# Shaping a helical minibinder against a NifU domain

How can a binder cover a greasy patch while satisfying the charges around it? The site considered here, on the NIF system FeS cluster assembly NifU N-terminal domain-containing protein from Candidatus Curtissbacteria, posed that problem. Nonpolar L112, P121, L124 and F128 lay beside acidic D109 and basic K125 and R135. An 89-residue minibinder approached this largely helical surface with its helices 1 and 3.

Target sequence: MDLYREEILEHWQNPSNFGKFDDADLVINQVNPLCGDKVTFFFKFSQKHLRGGVRASSREHLGGDLSDVMIDDVSFTGSGCAISVASSSMLSEYMKGKKVSSLSKLTGDKVLGLIGGPVTPARLKCAFLPLEVIRKLKDNI

Starting binder: SLEDIMENALAKIADLAAEIEKLKEAAGSSSSSEILKSLKSVKSRAKKGKSVMEKELKKLDDDDDDKARVKRKIAMFDLIMEEADALSN

The two are predicted to dock like this:
């Protein structure tokens, strides 16, 4: 508790973009294998870049080229430790208005920088929970 | 590239740390030879990862900003080995 940075505590207690969308274009679930922490991300993409809306169970891909797909809005729900929730909150803010192609290049070191610095090795999987969502995002588009 | 090597190292650190936490849970009521064998494997892989980082550190100039990033990964591998040793005893 006292070891967490102020930004982590703020985002844990008052997470940005917490909740779900009706009619999300894509829904991605991820579980932290260490402790079973779970996050679900809901994405809306710019309609200019879609031939039509895509639901989580759609057989159609969002488009052929990731370079043109942009995130219009994002929300998440889940349960987990303070670092998992705070990281998801901070990354959801970062994702808004970004191209999926630019997010596919996001590194673990960049994620640690966004949350205010390094964590102990035992907490890395917590911090990287939303990064794994981003990595699945490119695989589903 | 150095960025790819560091990203791979960070992924290995995360995986090794997760293995230790799982082994702690398994060892909570009793130790076994399988747990000790797994801890030795974790320690060996952490030592190899540290060695890769040490080689990259030697290539960097003293004022290179990447030195601190590489040193942090070395420190993380050391923490993993220290934890594995503590759990083995």
């Amino acid at each position: 508790m006292d070891l967490y940075r102020e930004e982590i505590l703020e985002h844990w207690q008052n997470p940005s973009n917490f909740g779900k969308f009706d009619d999300a274009d894509l829904v991605i679930n991820q579980v932290n294998p260490l402790c079973g922490d779970k996050v679900t991300f809901f994405f809306k993409f710019s309609q200019k870049h879609l031939r039509g809306g895509v639901r989580a169970s759609s057989r159609e891909h969002l488009g052929g080229d990731l370079s043109d797909v942009m995130i219009d809005d994002v929300s998440f729900t889940g349960s987990g430790c303070a670092i998992s929730v705070a990281s998801s909150s901070m990354l959801s803010e970062y994702m808004k208005g970004k191209k999926v192609s630019s997010l596919s290049k996001l590194t673990g070191d960049k994620v640690l920088g966004l949350i205010g610095g390094p964590v102990t090795p035992a907490r890395l999987k917590c911090a990287f929970l939303p990064l794994e969502v981003i990595r699945k995002l490119k695989d589903n588009i | 590239s150095l960025e790819d090597i560091m990203e791979n190292a960070l992924a290995k650190i995360a995986d090794l740390a997760a293995e230790i936490e799982k082994l702690k849970e398994a060892a909570g009521s009793s130790s076994s030879s399988e747990i000790l064998k797994s801890l030795k494997s974790v320690k060996s892989r952490a030592k190899k990862g540290k060695s890769v980082m040490e080689k990259e550190l030697k290539k960097l100039d003293d004022d290179d900003d990447d030195k601190a990033r590489v040193k942090r990964k070395i420190a993380m591998f050391d923490l993993i080995m220290e934890e594995a040793d503590a759990l083995s005893n």

All structures and outcomes described here were computed, not measured. Each trial edited the running best and was compared with it.

## Trial 1: E7Q/A14L

With E7Q/A14L in place, the binder was predicted to bind far worse. On binder helix 1, E7 had packed against target T107, hydrogen-bonded to the G108 backbone and formed a salt bridge with R135. A14 had rested against target L124 and K125. Glutamine removed a charge and leucine added bulk, but the variant had no reliable bound structure, and either edit could have been responsible.

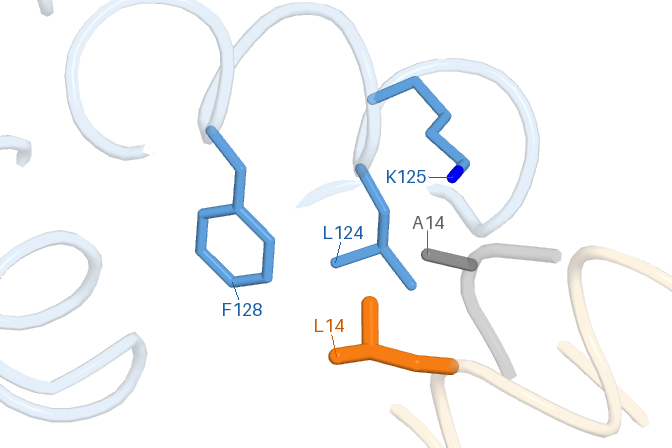
A14L beside target L124, K125 and F128, with the old side chain gray, the new one orange and target residues blue. Throughout, dashed lines are the polar contacts of just the one model drawn; the text counts only contacts that most of the models share.

## Trial 2: K73L

The binder bearing K73L was expected to hold the target less well than the running best. K73, on helix 3, had formed a salt bridge with target D109. The new complex could not be modelled with confidence, but leucine cannot pair with a carboxylate, which suggested that this charge mattered.

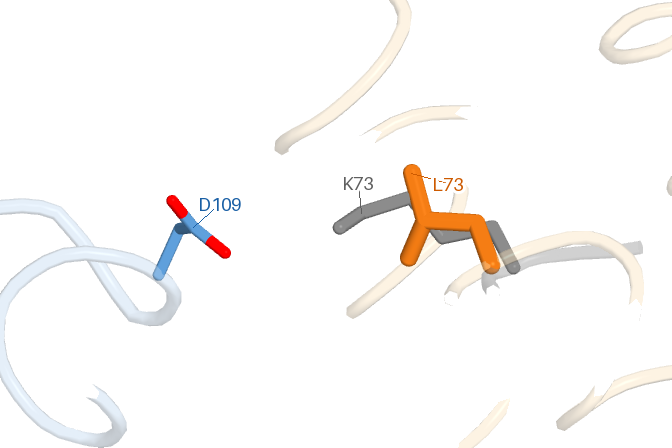
K73L beside target D109.

## Trial 3: A18P

For A18P, the predicted outcome was a loss of affinity. A18 had packed against target K125 from helix 1, and the variant's placement was uncertain. Proline lacks the backbone NH needed for helical hydrogen bonding, so it may have distorted the helix.

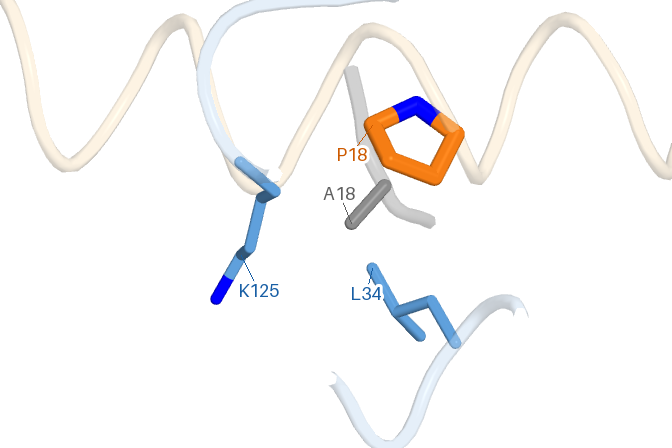
A18P near target L34 and K125.

## Trial 4: E7H

E7H greatly weakened predicted binding. This time the glutamate that engaged target T107, G108 and R135 was replaced alone. No dependable complex emerged. Histidine can form hydrogen bonds but offers R135 no negative charge, a likely reason for the loss.

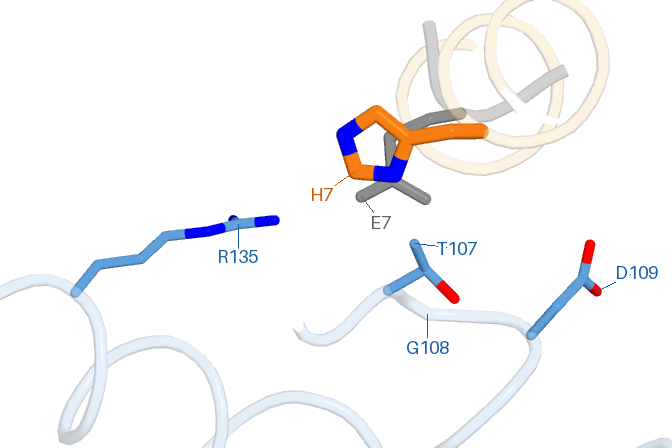
E7H among target T107, G108, D109 and R135.

## Trial 5: I13L

Under I13L, interaction with the target was predicted to be disfavoured. I13, on helix 1, had packed against target P121 and L124, whereas the leucine's contacts could not be established. The two side chains are equally large but branch differently, so shape may have mattered here as well as hydrophobicity.

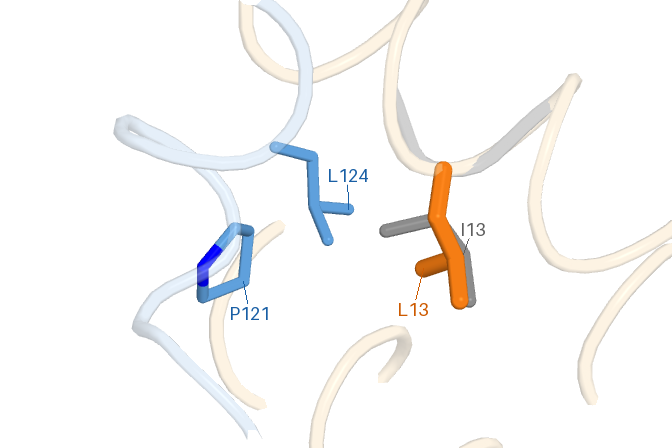
I13L beside target P121 and L124.

## Trial 6: E3A/E21R

The computed call for E3A/E21R was that binding fell sharply. On helix 1, E3 had sat near the like charge of target D109, and E21 had packed against L34 in a target loop. Alanine should have relieved repulsion, while arginine brought positive charge toward a region containing target R123 and K125. With no trustworthy bound model, the two effects could not be separated.

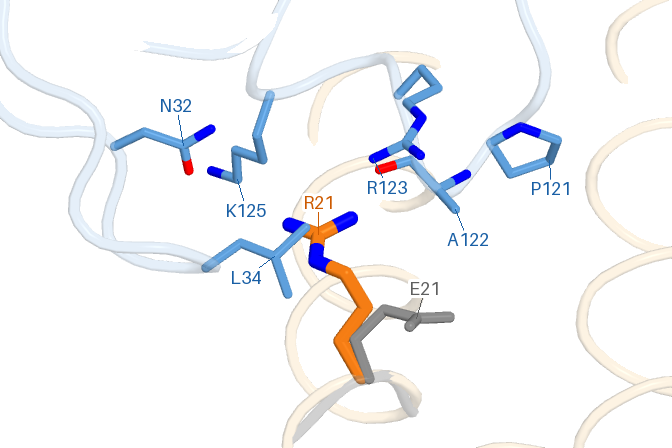
E21R, overlaid on the earlier design's pose, near target L34, P121, A122, R123 and K125.

## Trial 7: E3S/L10V

With E3S/L10V, the binder was modelled as binding far worse. Serine removed the charge near target D109, and valine shortened a helix 1 side chain that had reached G108, D109, L112, L124 and F128. The variant's position was unresolved. Poorer filling of that patch was a plausible cause, although L10V was not tested alone.

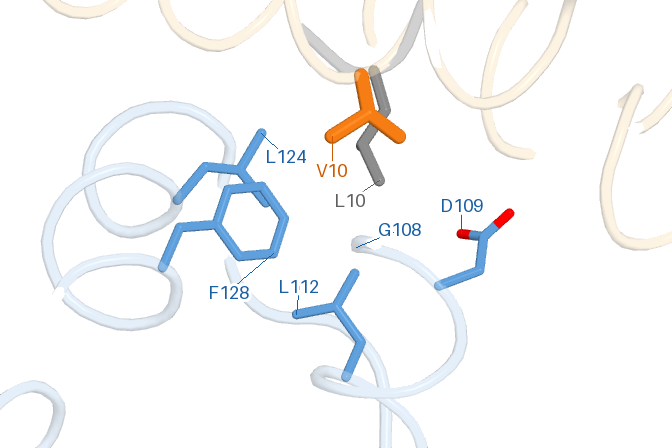
L10V, overlaid on the earlier design's pose, among target G108, D109, L112, L124 and F128.

## Trial 8: E3Q/A14I

The E3Q/A14I binder was expected to stick much less well than the running best, and no convincing complex was obtained. Glutamine neutralized the position near target D109, while isoleucine enlarged the one against L124 and K125. As in trial 1, crowding at binder position 14 was possible, but a second edit obscured the cause.

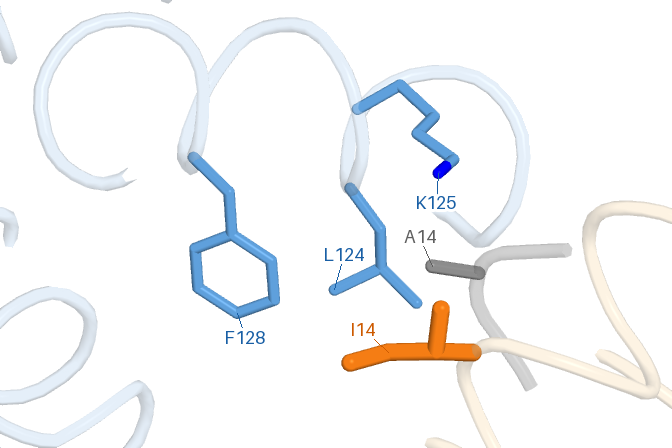
A14I beside target L124, K125 and F128.

## Trial 9: L10P/R69Y

For L10P/R69Y, the prediction was a large loss of affinity. Proline replaced the leucine covering the target's nonpolar patch and risked bending helix 1. On helix 3, tyrosine removed the charge with which R69 had paired with target D109. The binding arrangement was left in doubt, and either change could have explained the result.

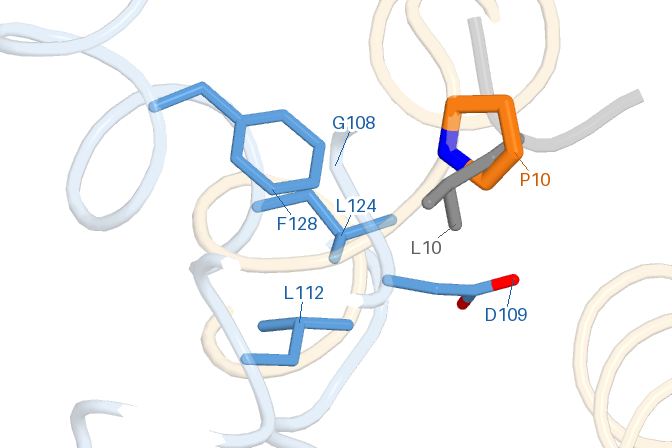
L10P, overlaid on the earlier design's pose, among target G108, D109, L112, L124 and F128.

## Trial 10: A17W

A17W severely weakened computed binding. The methyl group of A17, on helix 1, had packed against target P121. The variant could not be placed reliably, but the much larger indole ring probably lacked room where the helix passed close to the target.

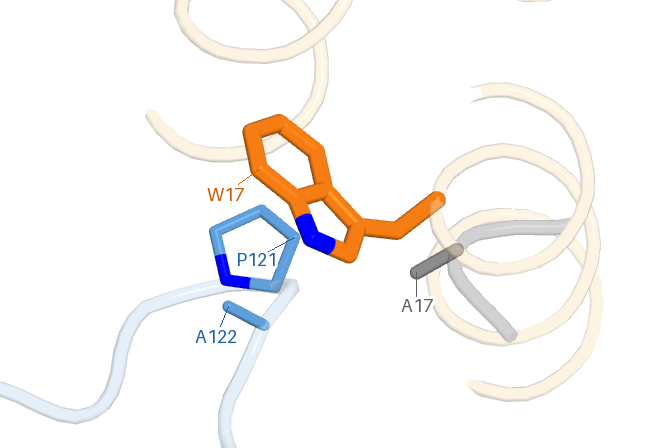
A17W beside target P121 and A122.

## Trial 11: E7Y

Under E7Y, interaction was predicted to be strongly disfavoured, again without a credible complex. Tyrosine, like glutamine and histidine before it, could not reproduce the salt bridge to target R135. The pattern suggested that a carboxylate, also able to accept a hydrogen bond from the G108 backbone, suited this position. The starting design remained the running best.

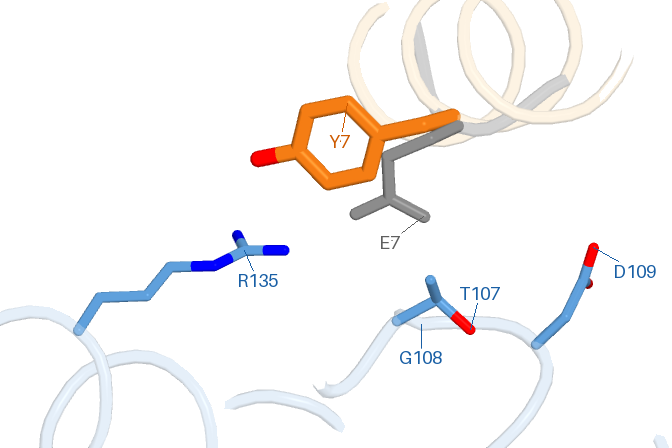
E7Y, overlaid on the earlier design's pose, among target T107, G108, D109 and R135.

## Trial 12: A17G/M76W

The computed call for A17G/M76W was that binding rose. On helix 3, M76 had packed only against target P121, whereas W76 also reached L112 and L124. G17 merely grazed P121 and A122, giving up the alanine's packing. Elsewhere, binder L10 lost contact with L124, and E7 came near the like charge of D109.

Broader nonpolar coverage by tryptophan may have outweighed these costs, perhaps with glycine allowing a closer approach. Neither edit was isolated, and both were carried forward.

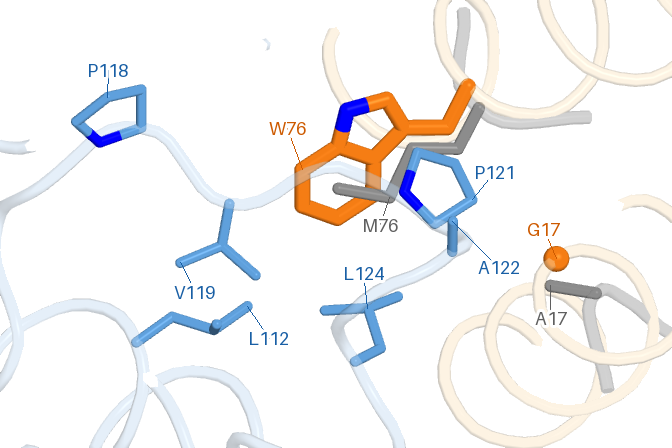
M76W and A17G near target L112, P118, V119, P121, A122 and L124.

## Trial 13: R72Q

With R72Q in place, the binder was predicted to bind better. In the running best, R72 on helix 3 had formed a salt bridge with target D109, but Q72 made no persistent target contact. The contacts alone did not explain the gain. With binder R69 and K73 also available to D109, a third positive charge may have been surplus. R72Q was kept.

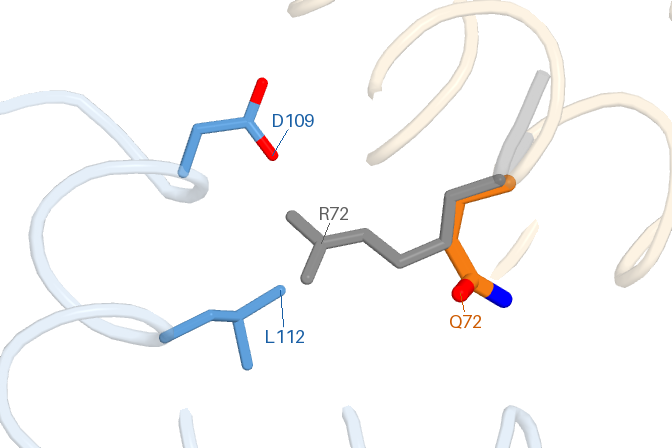
R72Q near target D109 and L112.

## Trial 14: A11M/K12L

The binder bearing A11M/K12L was expected to hold the target better than the running best. Neither original helix 1 residue had touched the target consistently. M11 now packed against target F128, while L12 remained out of contact. Flexible, nonpolar methionine suits an aromatic surface, although an indirect contribution from leucine could not be excluded. Both edits were retained.

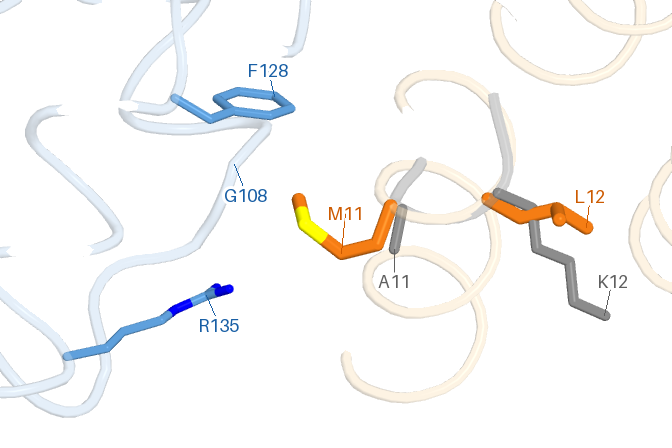
A11M and K12L, shown with target G108, F128 and R135.

## Trial 15: E3D/M11Q

For E3D/M11Q, the predicted outcome was a loss of affinity. E3 had brushed target T107, and the shorter D3 made no lasting contact. Q11 gave up methionine's packing on F128 and only skimmed K125 and R135. Binder R69 also lost its packing against D109. A polar amide was probably a poorer partner for F128, though the edits were not separated. Neither was kept.

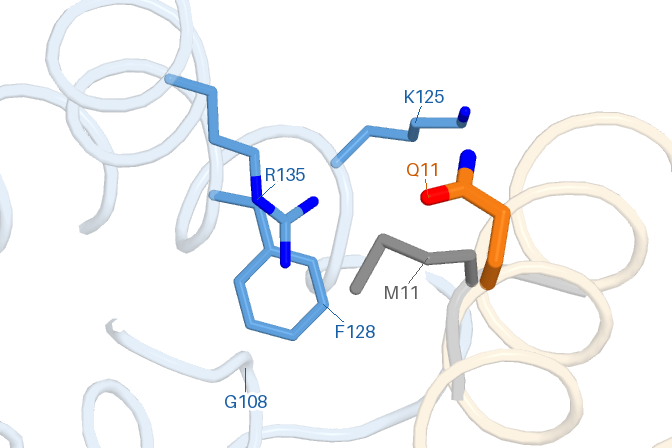
M11Q near target G108, K125, F128 and R135.

## Trial 16: M11F/G17I

M11F/G17I greatly weakened predicted binding. F11 kept the contact with target F128 and added L131 and R135, I17 packed against P121 where glycine had scarcely touched, and binder L10 regained L124. However, binder I13 lost both P121 and L124, and A14 lost F128. The larger side chains may have propped helix 1 away from the target, trading established packing for new contacts. Both edits were discarded.

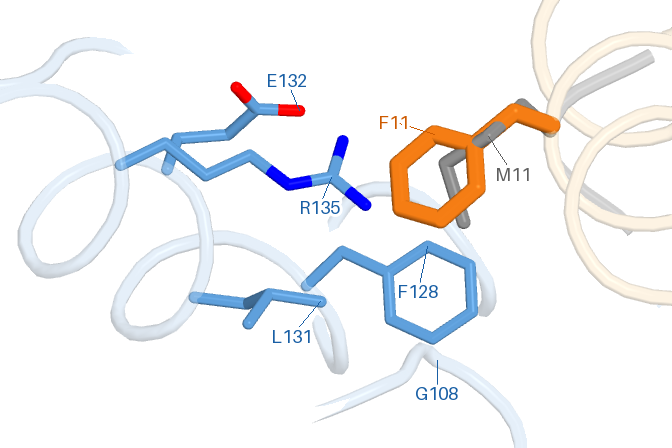
M11F among target G108, F128, L131, E132 and R135.

## The resulting design

The overall best was the design from trial 14, carrying A11M/K12L/A17G/R72Q/M76W. Its interface was modelled with confidence, and its predicted binding was far better than that of the starting design.

Final binder: SLEDIMENALMLIADLGAEIEKLKEAAGSSSSSEILKSLKSVKSRAKKGKSVMEKELKKLDDDDDDKARVKQKIAWFDLIMEEADALSN

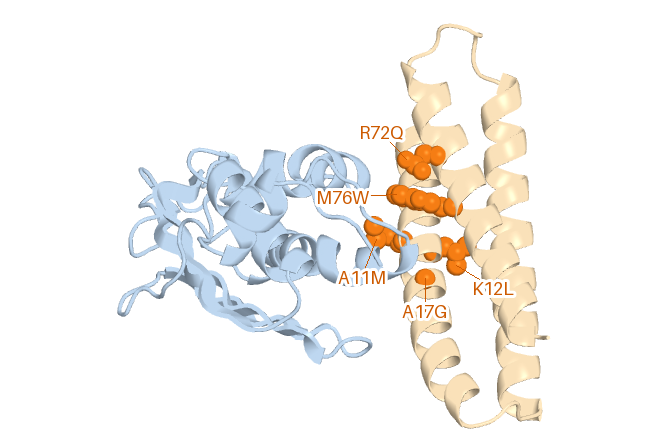
The final complex, with the target pale blue, the binder pale orange and side chains that differ from the start as orange spheres.

## What this target wants

The predictions favoured a closely fitted nonpolar centre. Binder L10 covered target L112 and F128, I13 met P121 and L124, and flexible M11 lay against F128. From helix 3, the large aromatic W76 spanned L112, P121 and L124, with L79 and I80 also on P121. Small residues appeared to suit binder positions 14 and 17, although much of that evidence came from paired edits.

Around this centre, the models favoured specific charge pairs: binder E7 with target R135, and binder K73 with D109. Binder R69 also paired with D109, and D15 with K125, though neither was tested alone. Position 72 did better with neutral glutamine than with arginine.

The changes to avoid, on these predictions, were removing the charge at 7 or 73, putting proline in helix 1, altering the shape of L10 or I13, and adding bulk at 14 or 17. Extra contacts or salt bridges did not by themselves ensure better predicted binding.